A surface that mixes acidic side chains with aromatic and aliphatic ones sets a binder an awkward chemical problem: it has to cover the greasy patches without burying a carboxylate unpaired. Here that surface belongs to a bacterial HigA family addiction module antidote protein, and the binder is a nanobody. The structures and effects on binding described below all come from computational prediction, with no laboratory test behind them.

The target sequence is: MLDNIHPGEVLMEEFLQAYGISQNRLGREIGMSPRAINEIVHGKRSITANSALRIAKFFGTSPEFWLNLQTSYDLEEAAKTVDLKGIKAVLAGGAGGINALEVREKDPGYASKSGAKDLKRRGKI

The starting nanobody is: DVQLQASGGGSVQAGGSLRLSCVASQNISRSWILGWYRQVPGSQRERVALIIEENTLYAGSVEGRFTISRDNAKNSIYLQMNNLKPEDSAVYYCRASNSYYYWGQGTQVTVSS

Predicted starting complex, target first:
């Protein structure tokens, strides 16, 4: 059973520790408070578009790298508690499903036609 | 689940070269962090090299001697190891991560004087 990895852990383990950069130094370099950075690193604060732009500029990644990690994390966490049983798909194959595991198992191609979503009655949404 | 298969280890004399390969069982997107780690018995596994998008990072002890690369079409990660030293002897592991950490099986590298 694998633990869901918050993007703050990635920032700490693979960037700050790897480059020998303190949280305080990162804050100074990208104009964010040490508290905000600490909260991100400990998984208490999400990476937003604003912080993704700042972190990406400093480390030379795309902002999308950080936002994709945050999105993957959020979907996995939400999937643990969101009840989807009462939701009926309007279209065969569904609308890109909230099931992050099915999305991760497929090639980068169009995944909305997965066999996990059967044809549903057209009608009430 | 992603499965990783590492290969390319072996024995070599100091100053020699080896190339490690790691093949993933499925496509690895740009958002994945790819890397090589190594472990000597009784020690913690240490980071050797990472790829994050277009950027590469190296442990100071291997910088300038090792090169990490990827081939997305083959779902593969490589570690070119040049000017090998006895201190480089270890079991080498590839890792891919996104929302989870996926580890390959180790491949032994032994560098003799």
């Amino acid at each position: 059973m694998l633990d869901n990895i918050h993007p703050g852990e990635v920032l700490m383990e693979e960037f700050l520790q790897a480059y020998g950069i303190s949280q305080n130094r990162l804050g100074r370099e990208i104009g964010m408070s040490p508290r905000a950075i600490n909260e991100i690193v400990h998984g208490k604060r999400s990476i937003t578009a604003n912080s993704a732009l700042r972190i990406a500029k400093f480390f030379g990644t795309s902002p999308e790298f950080w936002l994709n990690l945050q999105t993957s994390y959020d979907l996995e966490e939400a999937a643990k508690t969101v009840d989807l049983k009462g939701i009926k798909a309007v279209l065969a194959g569904g609308a890109g499903g909230i099931n992050a595991l099915e999305v991760r198992e497929k090639d980068p191609g169009y995944a909305s036609k997965s066999g996990a979503k059967d044809l549903k009655r057209r009608g009430k949404i | 689940d992603v499965q990783l298969q590492a290969s390319g280890g072996g024995s070599v004399q100091a100053g020699g070269s080896l190339r490690l390969s790691c093949v993933a069982s499925q496509n690895i997107s740009r958002s994945w962090i790819l890397g090589w780690y190594r472990q000597v018995p009784g020690s913690q596994r240490e980071r050797v090299a990472l790829i994050i998008e277009e950027n590469t990072l190296y442990a100071g002890s291997v910088e300038g001697r090792f090169t990490i690369s990827r081939d997305n079409a083959k779902n593969s990660i490589y570690l070119q190891m040049n000017n090998l030293k006895p201190e480089d002897s270890a079991v080498y592991y590839c890792r891919a991560s996104n929302s989870y950490y996926y580890w390959g099986q180790g491949t032994q590298v032994t560098v003799s004087s």

Numbering runs sequentially along each chain rather than following an antibody scheme. Substitutions are always in the nanobody, and each variant is built on and compared with the running best. Initially that is the starting design, which cannot be placed on the target with confidence.

With N27V in CDR1 and T56V in CDR2, the nanobody is neither a better nor a poorer predicted binder. Both substitutions trade a small polar side chain for a hydrophobic one, but the placement remains uncertain, leaving no contacts to interpret. The starting design stays.

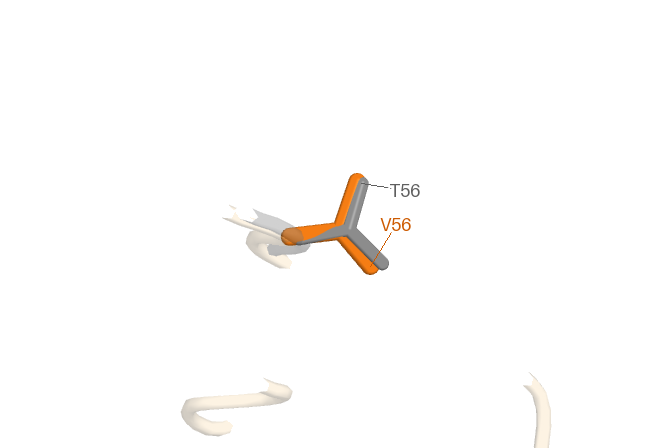
T56V, with no target residue near enough to draw; in the close-ups, old side chains are gray, new ones orange and target residues blue. Throughout, dashed lines are the polar contacts of just the one model drawn; the text counts only contacts that most of the models share.

S99N, in CDR3, gives a better predicted binder and becomes the running best. A defined complex now emerges. The asparagine hydrogen-bonds to target N4 and rests against target S72, while its backbone pairs with that of target I5. The amide, with more reach than a serine hydroxyl, plausibly fastens CDR3 to the target's N-terminal loop.

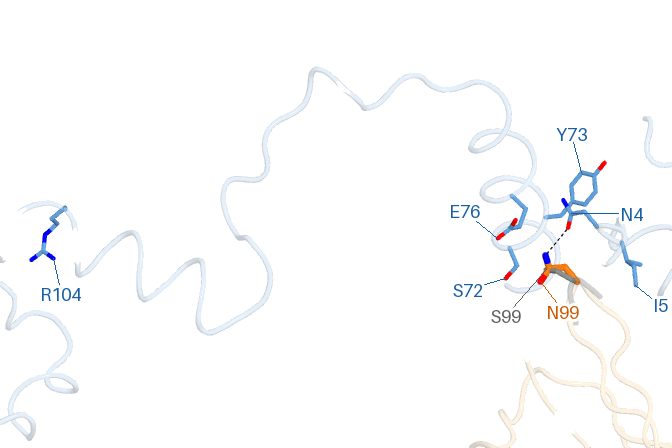
S99N among target N4, I5, S72, Y73 and E76.

Y102G, also in CDR3, makes a far poorer predicted binder. The tyrosine lies against target L2, and without it there is no reliable placement. Glycine removes the ring and loosens the backbone, and either could unsettle the loop.

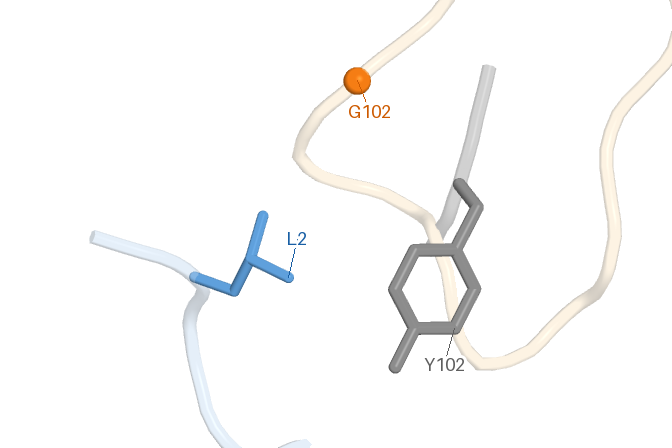
Y102G beside target L2, with the variant laid onto the earlier pose.

Combining L57P in CDR2 with Y100E and Y102L in CDR3 yields a poorer predicted binder. In the running best, L57 contacts target Y19, Y102 covers target L2, and Y100 lies along target L2, D3, N4 and E76, hydrogen-bonding to the last. The variant's position is uncertain. A glutamate so near target D3 and E76 would probably be repelled, although the other substitutions may share the blame.

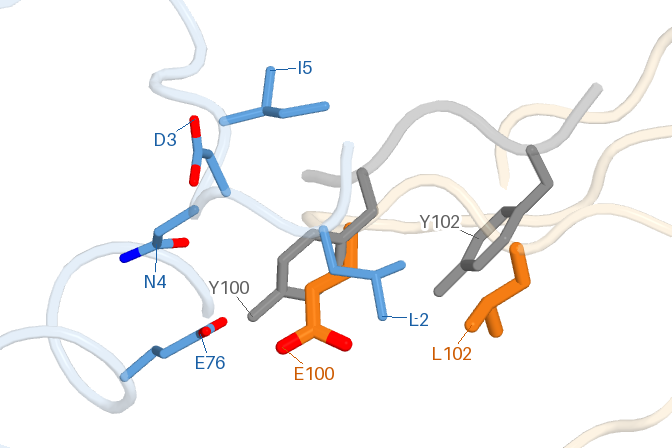
Y100E and Y102L with target L2, D3, N4, I5 and E76.

I33L, in CDR1, leaves predicted binding about the same and is not kept. Isoleucine touches target E14 and F65, whereas leucine retains only E14. The pose shifts, and the nanobody's E53 also comes away from target F65. An aliphatic side chain of the same size seems tolerable here.

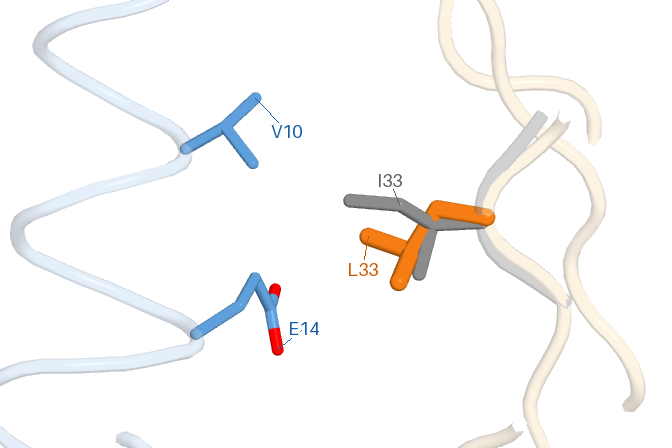
I33L near target V10 and E14, with the old binder laid onto the new pose.

A better predicted binder results from S97L in CDR3, and it takes over as the running best. Serine has no consistent partner, but leucine reaches target E14, presumably covering the nonpolar stem of that glutamate. This appears to outweigh losses elsewhere: the nanobody's R47 gives up its hydrogen bond to the target E13 backbone, and its L50 eases away from target E14.

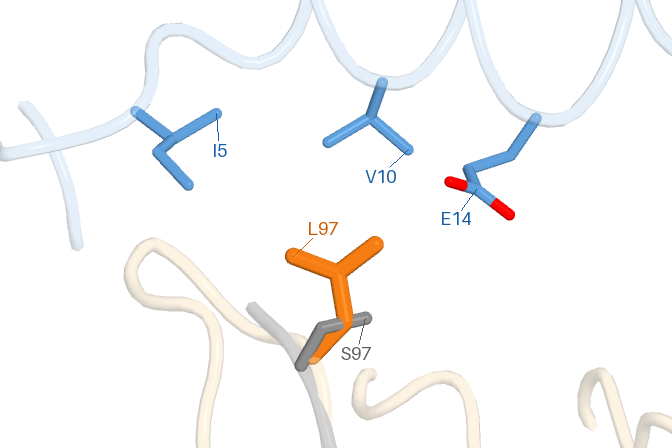
S97L with target I5, V10 and E14, the old binder laid onto the new pose.

The CDR2 substitutions L50Q, I52F and N55H together make no real difference to predicted binding, so the running best stands. Position 50 only grazes target E14 either way. F52 adds target T61 to the F15 and F65 that isoleucine contacts, while H55 exchanges a hydrogen bond to the target G60 backbone for a brush with target Y19. As the pose shifts, the nanobody's I33, R47 and L57 gain contacts, but its E53 loses hold of target S62 and F65. The gains and losses may simply cancel.

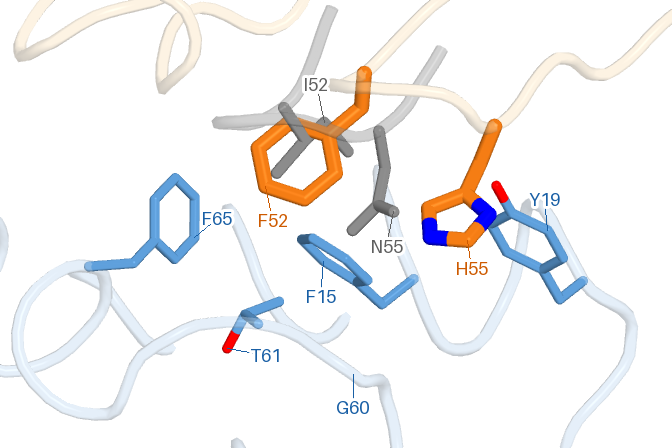
I52F and N55H with target F15, Y19, G60, T61 and F65.

R30S and W32F in CDR1, with L57N in CDR2, produce a better predicted binder, and all are carried forward. The contacts do not explain why. Position 30 just skims target F65 before and after, neither aromatic residue at 32 engages the target steadily, and N57 makes less contact with target Y19 than leucine does.

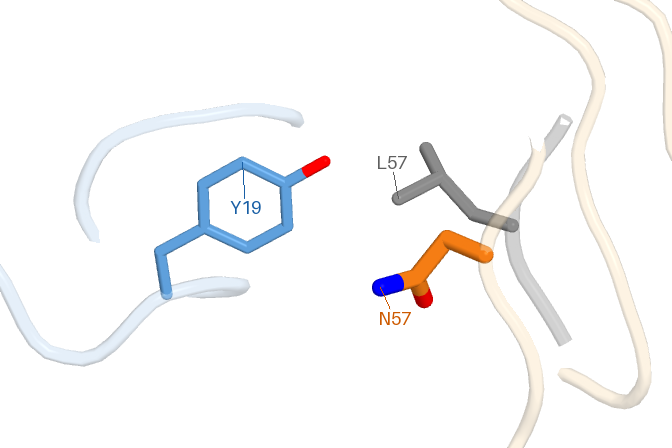
L57N beside target Y19.

The variant carrying S31T in CDR1, I52R in CDR2 and R95Y in CDR3 is a far poorer predicted binder. The residues replaced all have partners on the target: S31 hydrogen-bonds to N68, I52 nestles against F15 and F65, and R95 forms a salt bridge with E14. No trustworthy placement survives. Putting a charge against the phenylalanines and removing the glutamate's counterion both look costly, but their effects cannot be separated.

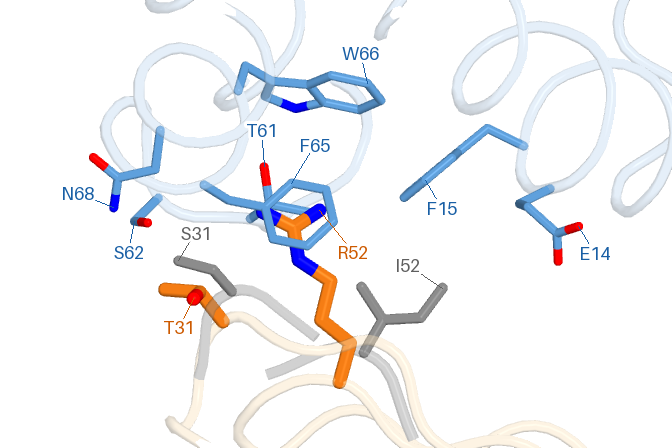
I52R and S31T near target F15, F65 and N68, with the variant laid onto the earlier pose.

S31W, R95Y and N99V together give a much poorer predicted binder. W31 loses the hydrogen bond to target N68, Y95 offers target E14 a hydrogen bond in place of the salt bridge, and V99 keeps only glancing contacts, with no bonds to target N4 or I5. In the shifted pose, the nanobody's F32 settles against target F65, N68 and L69, but its L97, Y101 and Y102 let go of target E14, E9 and L2, respectively. The new aromatic contact apparently cannot make up for a loosened CDR3.

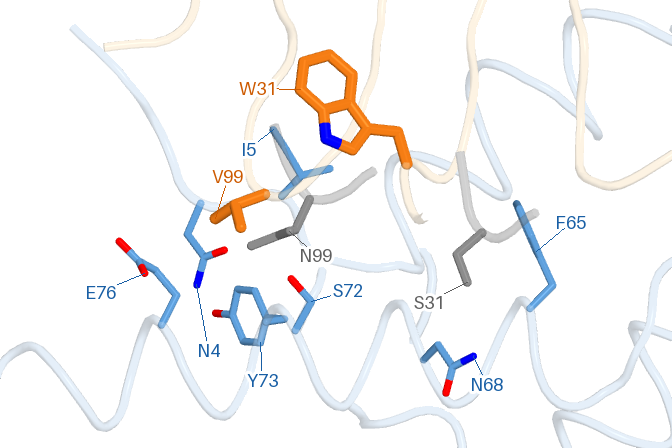
N99V and S31W near target N4, I5, F65, N68 and S72.

Pairing S31R with N57S makes a better predicted binder, which is the new running best. Arginine lies against target N68 where serine forms a hydrogen bond, and S57 drops the faint contact with target Y19. The long arginine side chain may cover this part of the helix better, though neither substitution is tested alone.

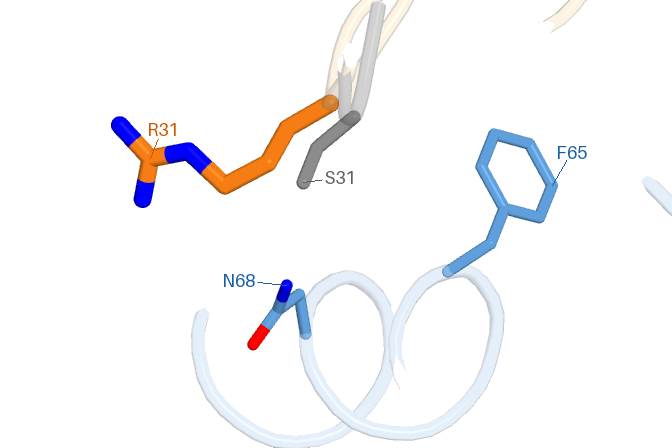
S31R beside target F65 and N68.

R31S, L97V and Y100R add up to a poorer predicted binder. S31 only skims target F65, N68 and L69, and the shorter V97 no longer reaches target E14. R100 makes a salt bridge with target E76 and a hydrogen bond to the target L2 backbone, still lying against L2 but leaving D3 and N4. The nanobody's N99 gains a hydrogen bond to target E76, while its Y101 loses one to target E9. The new charge pair seems insufficient to repay these losses.

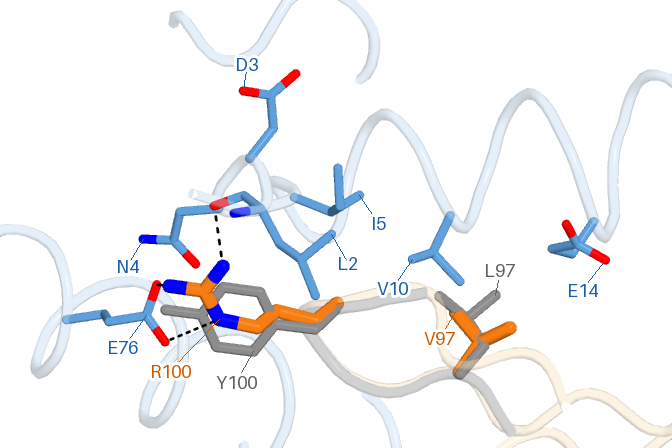
Y100R and L97V with target L2, D3, N4, V10, E14 and E76.

L97Y on its own is a far poorer predicted binder. Tyrosine keeps the contact with target E14 and extends to target I5 and V10, so the loss is not for want of contact. Perhaps the rigid ring crowds the space or buries its hydroxyl unfavorably, where leucine fills it comfortably.

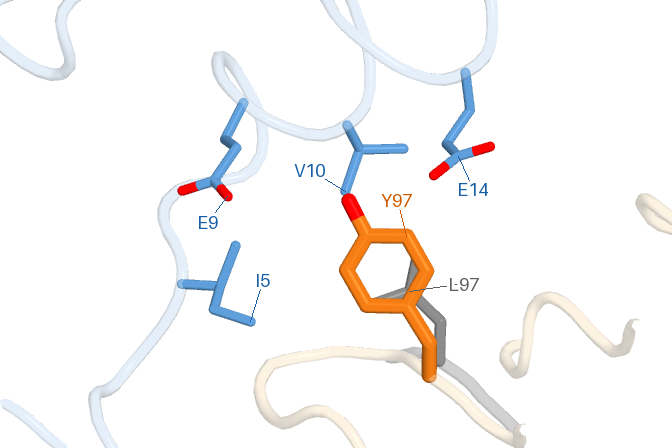
L97Y among target I5, E9, V10 and E14.

With R31K, I52L and R95Q, the design is a much poorer predicted binder. K31 still meets target N68, and L52 retains target F15 and F65 while adding T61, but Q95 loses the salt bridge to target E14. The pose shifts: the nanobody's Y101 moves its hydrogen bond from target E9 to E14, and its E53 leaves target F65. Since the other substitutions are conservative, the missing charge at 95 is the likeliest cause, though it is not isolated.

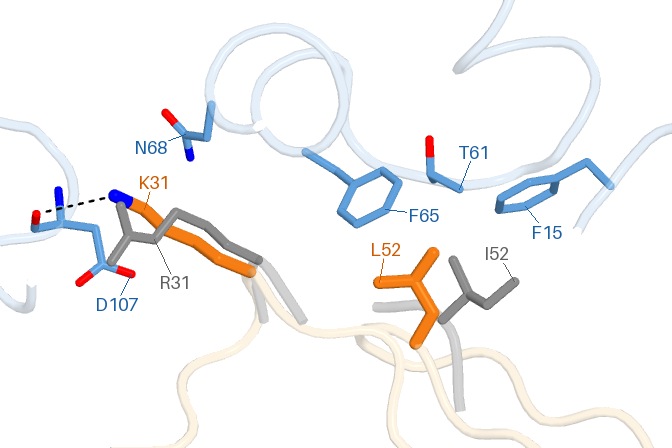
I52L and R31K near target F15, T61, F65 and N68, with the old binder laid onto the new pose.

A poorer predicted binder comes from R31S, N98R and Y100R. S31 stays against target N68. Where N98, in CDR3, grazes target V10 and L69, arginine lies along target L69 and S72 and hydrogen-bonds to the serine. R100 again bonds to target E76 and the L2 backbone, and N99 to E76. However, the nanobody's Y101 and Y102 lose target E9 and L2, suggesting that the new polar contacts come at the expense of the neighboring tyrosines.

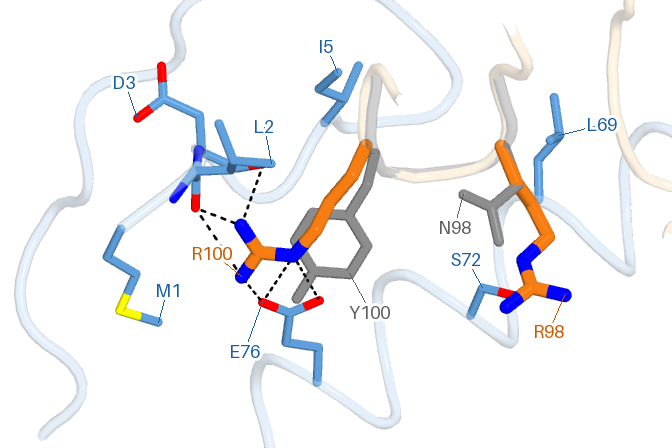
Y100R and N98R near target L2, D3, L69, S72 and E76, with the old binder laid onto the new pose.

The single substitution I33Q gives a far poorer predicted binder. In the running best, isoleucine sits against target E14, F15 and F65. Glutamine keeps E14 and hydrogen-bonds to it, but abandons both phenylalanines. Neither that bond nor a new contact between the nanobody's S57 and target Y19 compensates, which suggests that position 33 needs to be nonpolar.

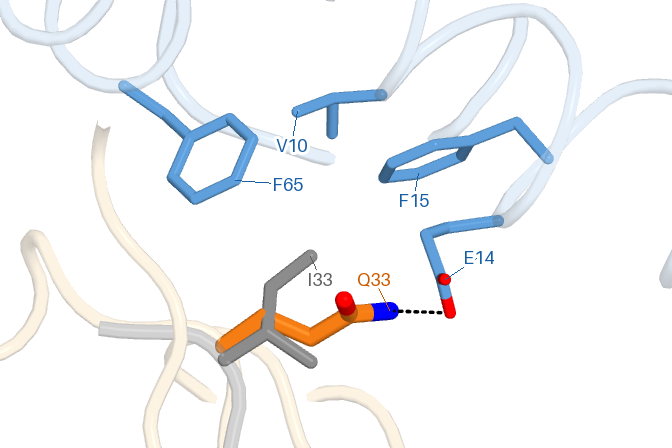
I33Q with target V10, E14, F15 and F65.

I33L combined with Y100R is a far poorer predicted binder. Leucine holds target E14 and F15 but not F65, which the nanobody's E53 also loses. R100 bonds to target E76 and the L2 backbone without the tyrosine's broad packing, and although N99 gains target E76, Y101 and Y102 again lose their partners E9 and L2. I33L alone is neutral in an earlier design, so suspicion falls on Y100R or on the combination.

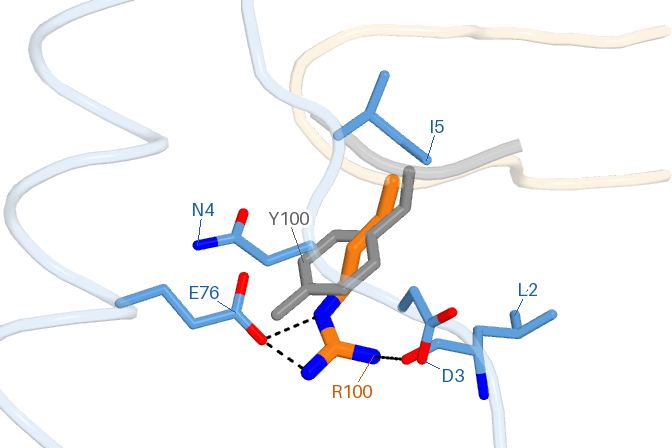
Y100R beside target L2, D3, N4, I5 and E76.

I33R makes the nanobody a much poorer predicted binder. The isoleucine's contacts with target E14, F15 and F65 give way to a complex that cannot be modelled reliably. Target glutamates nearby might seem to invite an arginine, but this position also faces aromatic rings and probably has no room for a long, charged group.

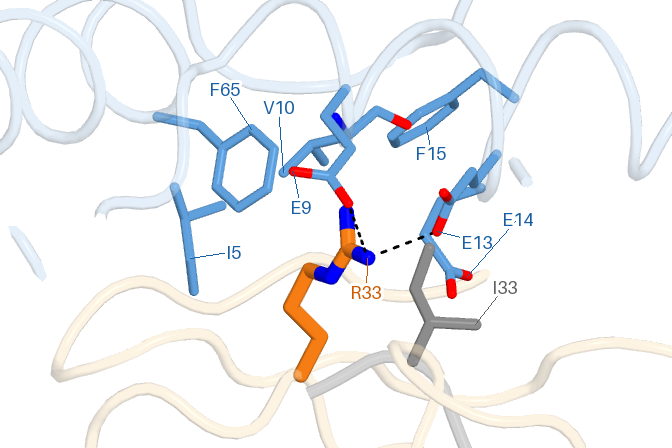
I33R among target E9, V10, E13, E14, F15 and F65.

Together, R31K and I33Y yield a far poorer predicted binder. They replace the residues lying against target N68 and the E14, F15 and F65 patch, and the placement becomes uncertain. Tyrosine may be too bulky for a space that takes isoleucine or leucine, although a contribution from the lysine cannot be excluded.

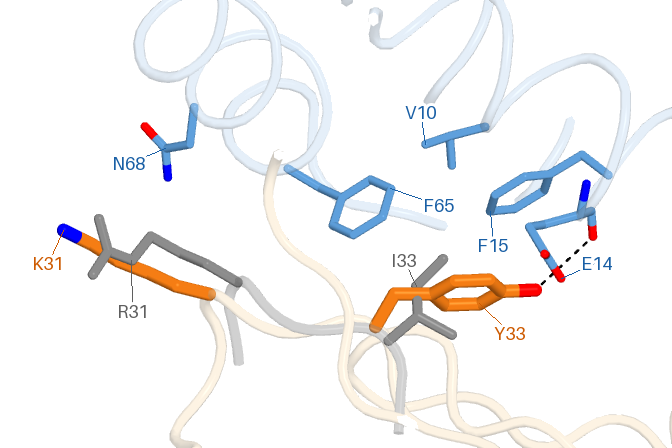
I33Y and R31K with target V10, E14, F15, F65 and N68.

The best design overall is the one reached with S31R and N57S. Relative to the start it carries R30S, S31R, W32F, L57S, S97L and S99N, and it is a far better predicted binder, with a confidently modelled interface.

Its sequence is: DVQLQASGGGSVQAGGSLRLSCVASQNISSRFILGWYRQVPGSQRERVALIIEENTSYAGSVEGRFTISRDNAKNSIYLQMNNLKPEDSAVYYCRALNNYYYWGQGTQVTVSS

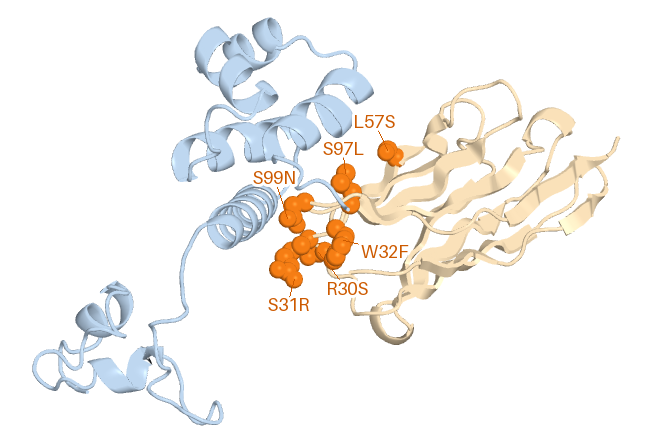
The whole final complex, with the target pale blue, the nanobody pale orange and the side chains that differ from the start as orange spheres.

Against this target, the predictions favor a CDR3 that grips both the N-terminal loop and the adjacent helices. Asparagine at 99 bonds to target N4 and I5, and tyrosines at 100, 101 and 102 cover target L2 through I5, with Y100 and Y101 hydrogen-bonding to target E76 and E9. Target E14 appears best served by arginine at 95 for its charge and leucine at 97 for its stem. The patch formed by target F15 and F65 suits moderately sized hydrophobic residues, here isoleucines at 33 and 52. Around the edge, the nanobody's E53 and N55 hydrogen-bond to target S62 and G60, and its R31 lies against target N68, though their individual worth is untested.

The predictions argue most directly against a polar or charged residue at 33, tyrosine at 97 and glycine at 102. Every variant that removes R95 or puts a charge at 100 is also a poorer predicted binder, albeit always in company with other substitutions. An added hydrogen bond or salt bridge is not expected to help here when it comes at the cost of well-fitted packing.